# Substitutions in a minibinder against 8-oxo-dGTP diphosphatase

The target is 8-oxo-dGTP diphosphatase from Verrucomicrobiota.

Target sequence: MPCRPDSSVCAQPVATAQPVPVVCAVIEQAGRVLIAQRPLTKLLPLKWEFPGGKVEPGEDPAAAIIREIREELGCTVVISRALTPFIHDYKTVVIQMIPFVCTLAPGSHPPHPHEHVAIAWLPPVELRAYDLAAADWPVVAALT

Starting binder: QSAAHFRHIMRLARKIVAKSSLEEIQQMLANLIESGPAPKNRIRVHLVKYLRRMIARRKAQQQ

Here is the predicted structure of the unmutated complex.
């Protein structure tokens, strides 16, 4: 039974969008960074990105990026440092981007695109020539 | 992007379309259009045209 009807105000609950935590890896090697091109079958098709993915419930973000890179690229990374997380609003979803600067672990296989349509190693100054996903540009800014 | 990269993307697109339902192809096209202009990704025009052609063929086959 309702306590009291409110005729002047819509009592609709406002959905509070909690940011979805997303990790990404800036994988550095010999002065270059790795970017990967998104598959045709996912959102933002063919956009370039620093590879990564969603943090699973209860998962530590550092563990998430190591898992994601192994799954997507077949390689093992070591985290060198964390960059400052930030919020990005894609309209359909609000994400918290949690970037890590990484290197390949000793003895790791080289990256291969298991889920991406292409990968590229390039000096950071050349990133401007690529069609990066919108949330990846603040990561580029944090590198320079 | 190189000519080799263009051929690679189109080859992948053909493989995916061959294994996809009409609905999945329509969703791929919608996502591609919604990702917006990509002045640094020039294969978009060709890919959009290809996907539209394949959708039309599938609809004709279902009639």
């Amino acid at each position: 039974m309702p306590c009291r009807p409110d005729s002047s105000v819509c009592a609709q609950p406002v959905a509070t969008a909690q940011p979805v935590p997303v990790v990404c890896a800036v994988i550095e090697q010999a002065g270059r960074v790795l970017i990967a091109q998104r598959p045709l079958t996912k959102l933002l098709p063919l956009k370039w990105e620093f590879p990564g993915g969603k943090v699973e419930p209860g998962e530590d973000p550092a563990a998430a990026i190591i898992r994601e890179i192994r799954e997507e690229l077949g390689c093992t990374v070591v985290i060198s440092r964390a960059l400052t997380p930030f919020i990005h609003d894609y309209k359909t979803v609000v994400i918290q981007m949690i970037p890590f600067v990484c290197t390949l672990a000793p003895g790791s296989h080289p990256p291969h695109p298991h889920e991406h349509v292409a990968i590229a190693w390039l000096p950071p100054v050349e990133l401007r020539a690529y069609d990066l996903a919108a949330a990846d540009w603040p990561v580029v800014a944090a590198l320079t | 992007q190189s000519a080799a990269h263009f051929r690679h993307i189109m080859r992948l697109a053909r493989k995916i379309v061959a294994k996809s339902s009409l609905e999945e192809i329509q969703q791929m096209l919608a996502n591609l259009i919604e990702s917006g202009p990509a002045p640094k990704n020039r294969i978009r025009v060709h890919l959009v045209k290809y996907l539209r052609r394949m959708i039309a063929r599938r609809k004709a086959q279902q009639q």

All structures and binding outcomes here are computed predictions, not measurements.

## Round 1: L32→I and P37→K

If the starting binder undergoes L32→I and P37→K, its complex is predicted to form less readily. In helix 2, isoleucine meets target P45 as leucine did. The new loop lysine only grazes target K47 and D131, where proline had no lasting partner. Binder K40 loses its hydrogen bond to the backbone of target R128, which may contribute.

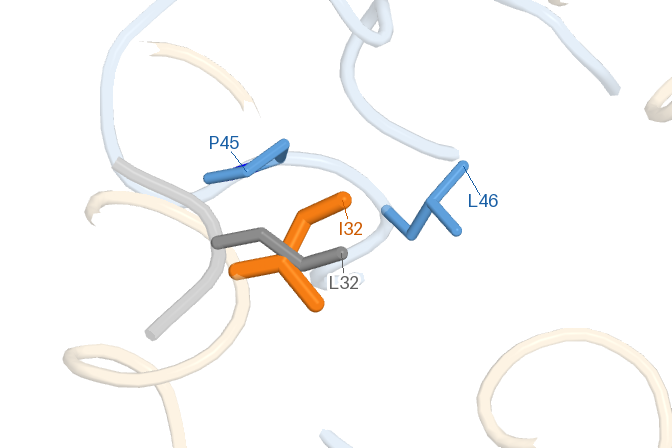
L32→I beside target P45 and L46, with the old side chain gray, the new one orange and target residues blue. These views use one predicted model apiece and draw its polar contacts as dashes; the description keeps to bonds found in a majority of the models.

## Round 2: Q1→R, H5→I and K40→Y

This variant behaves in the model as a severely compromised binder relative to the current lead, still the starting design. Isoleucine cannot make the hydrogen bond from H5, in helix 1, to target Q37. Loop position 40 trades target R128 and A129 for faint contacts, and position 1 loses its light touch. Lost hydrogen bonding plausibly matters.

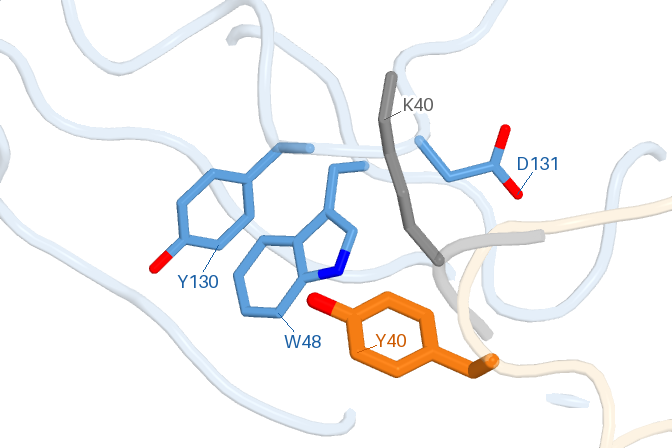
K40→Y near target W48, Y130 and D131, with the old binder laid onto the new pose.

## Round 3: M28→Q and K40→E

It would seem that M28→Q with K40→E leaves predicted affinity lower. Position 28 in helix 2 stops brushing target L40, and the loop glutamate keeps neither of lysine's partners, target R128 and A129. Glutamine probably suits a leucine neighbor less well than methionine does.

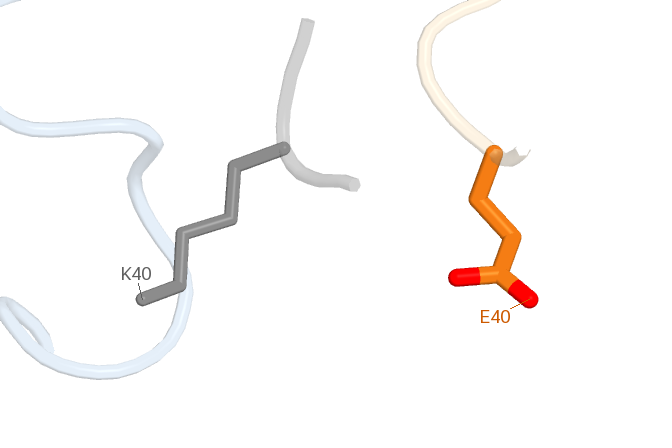
K40→E, with the old binder laid onto the new pose and no target residue close enough to draw.

## Round 4: Q1→F and H8→R

If the binder undergoes Q1→F and H8→R, its complex is expected to form less readily. Arginine preserves the hydrogen bond from helix 1 to the backbone of target V117, while position 1 loses only glancing contact with target W48 and Y130. The contacts do not clearly explain the decline.

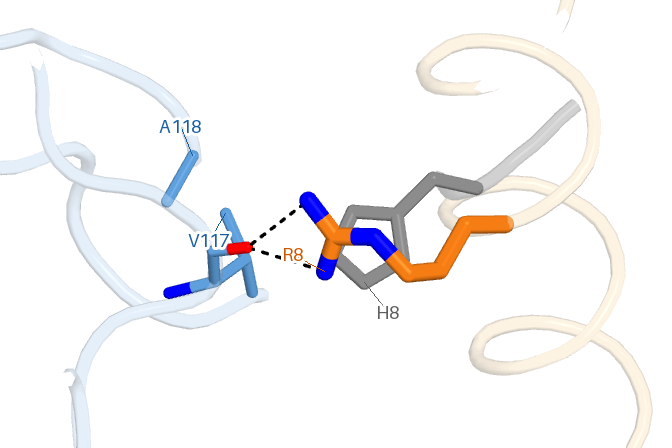
H8→R beside target V117 and A118.

## Round 5: L12→K and L32→M

The variant with L12→K and L32→M is modelled as a compromised binder. Lysine in helix 1 still lies against target V117, and methionine adds target L46 to P45. A charge beside hydrophobic valine may cost more than the added contact returns.

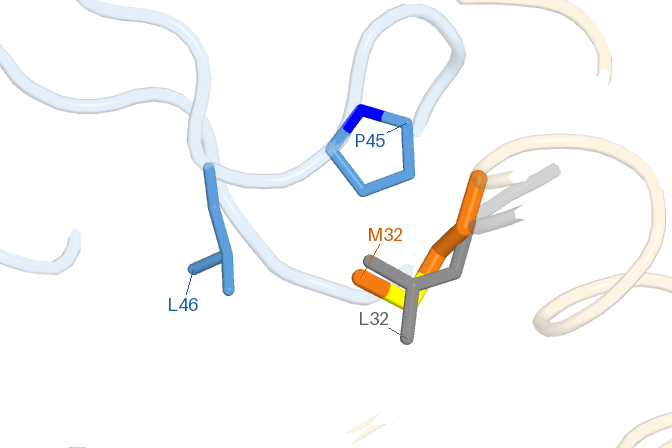
L32→M beside target P45 and L46.

## Round 6: I9→D and N31→V

It would seem that I9→D with N31→V leaves predicted affinity far lower. Previously I9 in helix 1 rested against target L46 and V117, and N31 in helix 2 against target P45. The variant cannot be placed reliably, so its contacts are unknown. Burying aspartate is a likely problem, because hydrocarbon cannot replace the water around a charge.

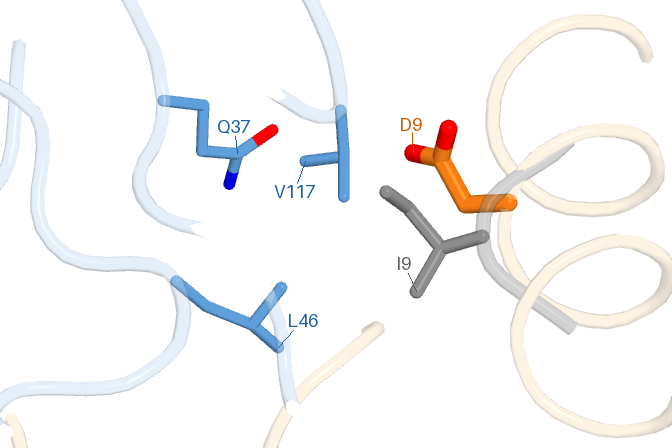
I9→D near target Q37, L46 and V117, with the variant laid onto the earlier pose.

## Round 7: N31→K and A38→D

With N31→K and A38→D, the complex is predicted to form less readily. Lysine keeps target P45, adds L43 and hydrogen-bonds to the T41 backbone. However, loop position 38, which merely skimmed target D131, now presses a like charge against it. That repulsion may outweigh the gains.

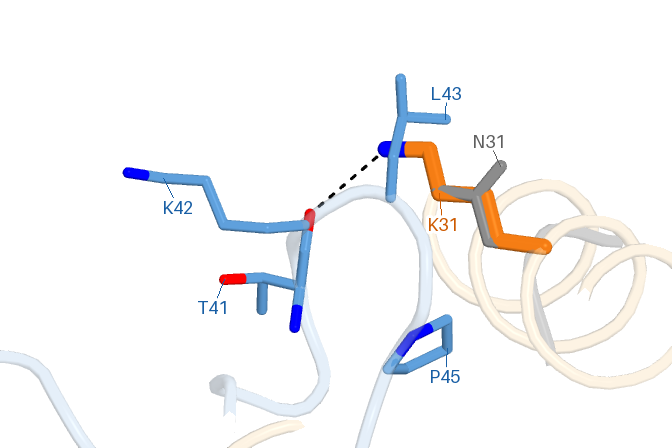
N31→K among target T41, K42, L43 and P45.

## Round 8: I9→V, S35→L and R44→T

This variant behaves in the model as an improved binder and becomes the current lead. Valine keeps target L46 but eases off V117. In helix 2, L35 settles against target L44, which serine only brushed, while position 44 in helix 3 stays out of contact.

The binder loop also changes partners: P37 meets target L46, the A38 backbone hydrogen-bonds to target D131, and K40 releases target R128. The leucine pairing is an attractive explanation, though no substitution is tested alone.

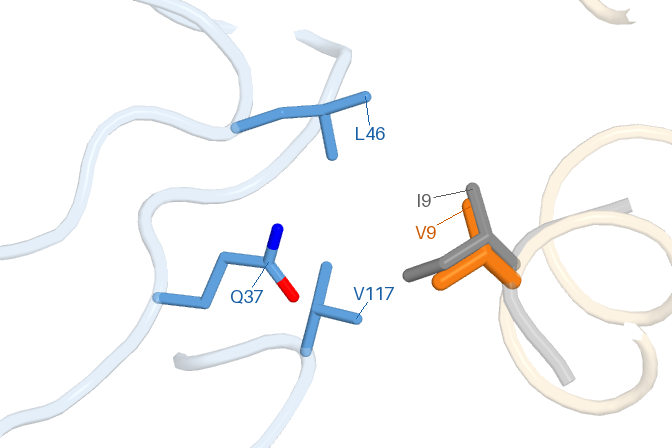
I9→V beside target Q37, L46 and V117.

## Round 9: H8→R, L12→F and L35→D

These substitutions seem to leave predicted affinity below that of the new lead. Arginine this time loses the hydrogen bond to target V117, although phenylalanine keeps that valine and adds target P39. Aspartate still touches target L44, but its charge is presumably a poor match there.

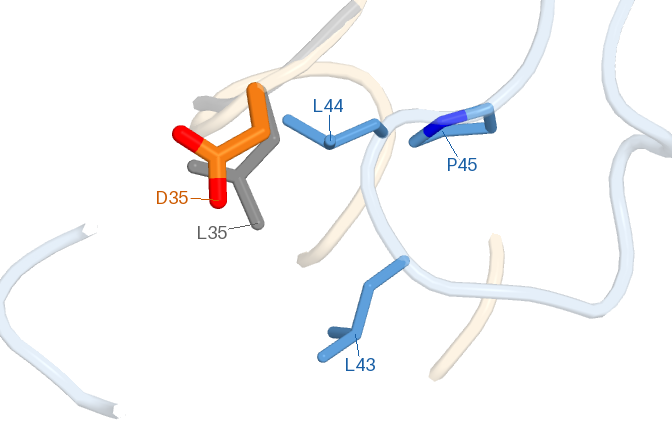
L35→D beside target L43, L44 and P45.

## Round 10: L32→M, G36→Q and A38→R

If the lead takes these substitutions, its complex is predicted to form far less readily. Methionine retains target P45 and position 36 remains marginal, but the backbone bond from position 38 to target D131 disappears. Binder M28 and P37 also leave target L40 and L46, respectively. Replacing small loop residues, especially flexible glycine, may distort the turn.

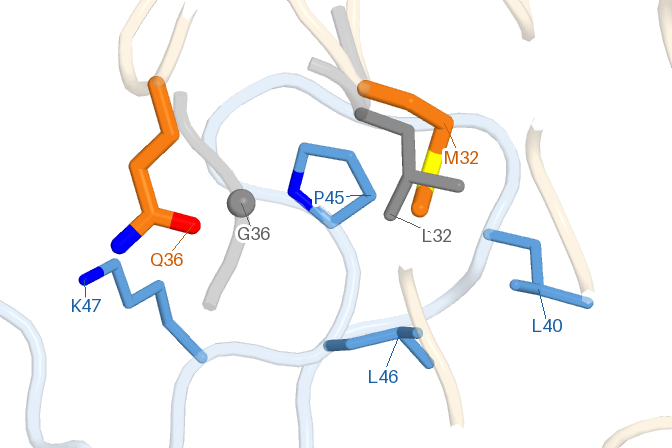
L32→M and G36→Q near target L40, P45, L46 and K47.

## Round 11: L35→S and L47→A

The variant with L35→S and L47→A is modelled as a compromised binder. Serine keeps target L44, and its backbone bonds to target K47. In helix 3, alanine gives up leucine's contact with target L40 and only skims L46. Shortening both leucines probably leaves hydrophobic surface uncovered.

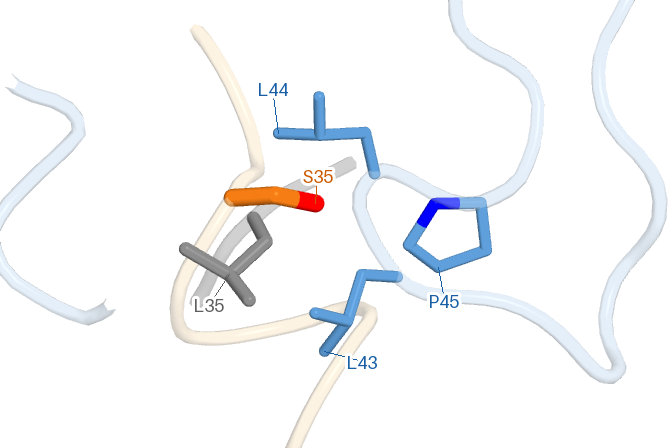
L35→S beside target L43, L44 and P45.

## Round 12: L12→I, I16→K and L35→V

It would seem that this combination leaves computed affinity much lower. Position 12 keeps target V117, but position 16 in helix 1 loses target L40, retaining only T41. The shorter V35 scarcely reaches target L44. Hydrophobic character may be of little use without sufficient reach.

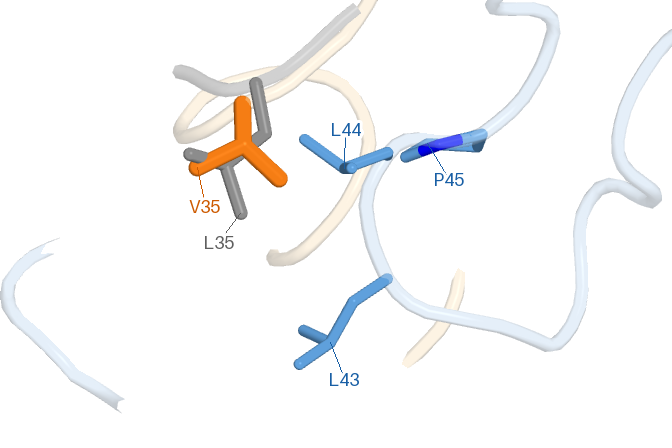
L35→V beside target L43, L44 and P45.

## Round 13: V9→K and L32→N

If the binder undergoes V9→K and L32→N, its complex is expected to form far less readily. V9 and L32 had covered target L46 and P45, respectively, and no trustworthy arrangement emerges for the variant. Charged and polar replacements probably suit this nonpolar patch badly.

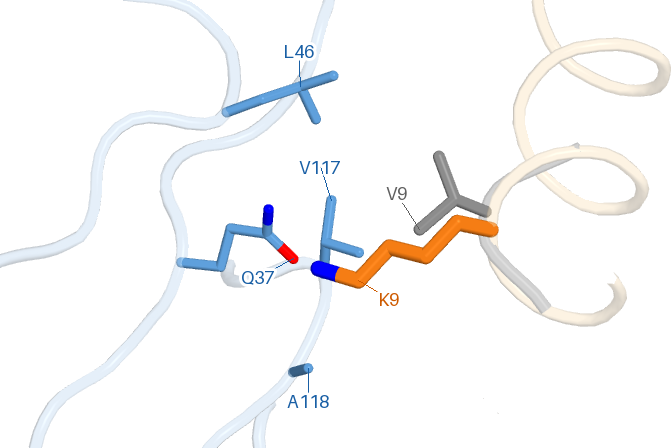
V9→K near target Q37, L46, V117 and A118, with the variant laid onto the earlier pose.

## Round 14: L12→H, I43→T and T44→P

This variant behaves in the model as roughly equivalent to the current lead, which is retained. Histidine lies against target V117 as leucine did. In helix 3, position 43 still grazes target L46 and position 44 still has no partner. Gains elsewhere, such as binder H5 against target W48, may balance losses such as binder A38's bond to target D131.

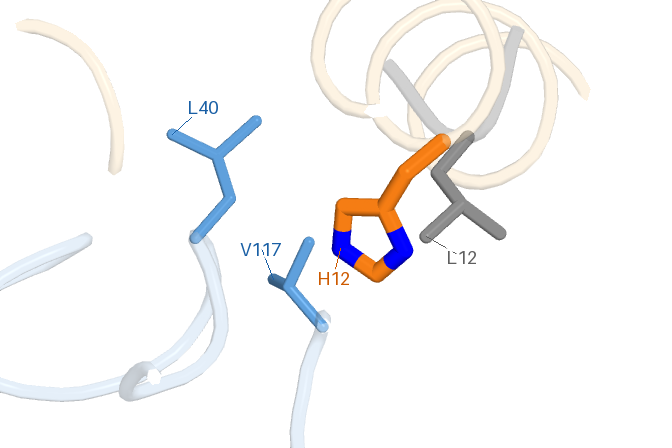
L12→H beside target L40 and V117.

## Round 15: L12→V, N31→W and L32→K

These substitutions seem to leave predicted affinity far lower. The binder adopts a different pose, in which tryptophan spans target P45 and now L44, but position 12 loses target V117 and position 32 loses target P45. Shrinking one leucine and replacing another with a charge may undermine the original seating.

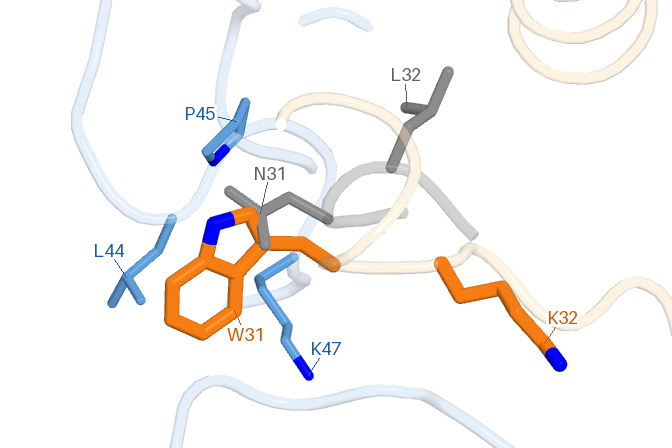
N31→W and L32→K near target L44, P45 and K47, with the old binder laid onto the new pose.

## Round 16: L12→Y and I43→T

With L12→Y and I43→T, the complex is predicted to form more readily, and this variant becomes the current lead. Tyrosine keeps target V117, leans on target L40 and hydrogen-bonds to its backbone, while T43 has no lasting contact. The gain comes despite binder V9 loosening from target L46, and binder I16 from target L40 and T41.

I43→T also appeared in the neutral round 14, so tyrosine is the likelier contributor. It combines a broad ring with a hydroxyl that phenylalanine lacks.

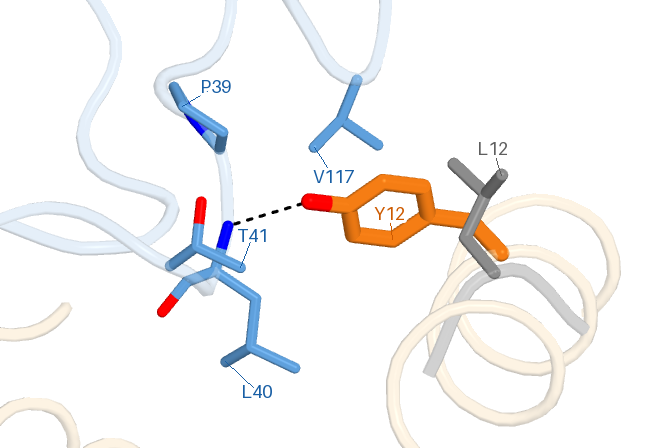
L12→Y among target P39, L40, T41 and V117.

## Round 17: H8→Q and V9→N

The variant with H8→Q and V9→N is modelled as a severely compromised binder. Asparagine bonds to target Q37 and meets L46, both of which valine only brushed. Yet the pose shifts, position 8 loses its bond to target V117, and binder H5 lets go of target Q37 and W48. The new hydrogen bond may simply displace a more useful one.

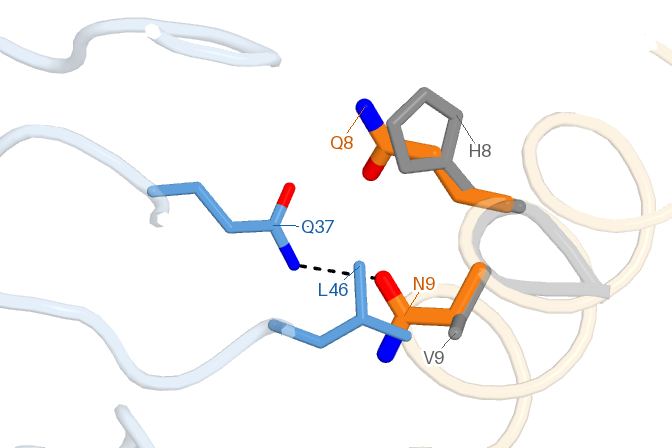
V9→N and H8→Q near target Q37 and L46, with the old binder laid onto the new pose.

## Round 18: P39→N and V48→S

It would seem that P39→N with V48→S leaves predicted affinity higher, and both are kept. In the binder loop, proline had no steady partner, whereas asparagine, whose amide can accept a hydrogen bond, engages target K47. Position 48 in helix 3 stays out of contact. Binder N31 also gains bonds to the backbone of target L40 and K42. These polar gains may outweigh lost contacts with target L43 and L46.

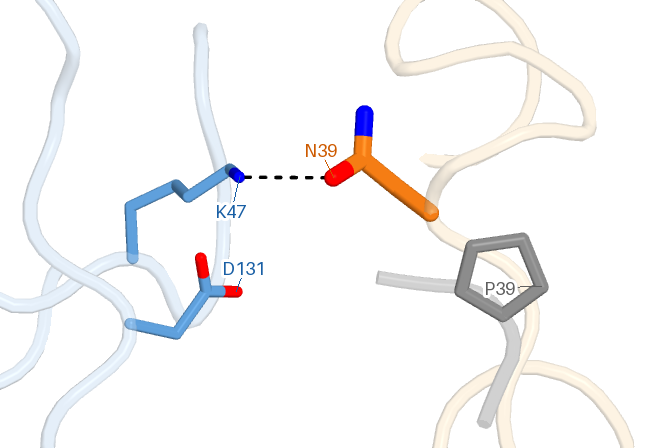
P39→N beside target K47 and D131.

## The resulting design

The best design comes from round 18 and is predicted to bind far better than the start. It carries I9→V, L12→Y, S35→L, P39→N, I43→T, R44→T and V48→S.

Final binder: QSAAHFRHVMRYARKIVAKSSLEEIQQMLANLIELGPANKNRTTVHLSKYLRRMIARRKAQQQ

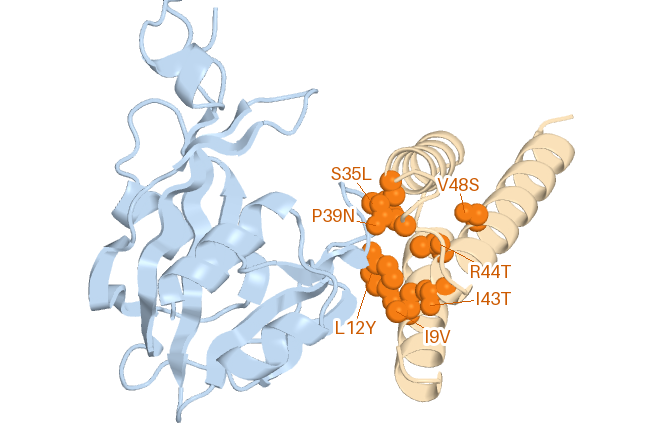
The final complex, with the target pale blue, the binder pale orange and side chains that differ from the start as orange spheres.

## What this target wants from a binder

The predictions favor hydrophobic cover over the target's stretch from P39 to K47, supplied by binder I16, M28, L32, L35 and L47. Leucine appears well suited to positions 32 and 35, since every variant replacing it fares worse. At position 12 they favor tyrosine, which bridges target L40 and V117 and reaches the backbone.

Around that core they favor hydrogen-bonding side chains: binder H5 for target Q37, H8 for the target V117 backbone, N31 for the target L40 and K42 backbone, and N39 for target K47.

Because the substitutions come in groups, individual preferences remain inferences. With that caution, the predictions argue against charged or polar residues at binder positions 9 and 32, lysine at 12 or 16, shorter side chains at 35 and 47, and a bulky or acidic residue at 38, beside target D131.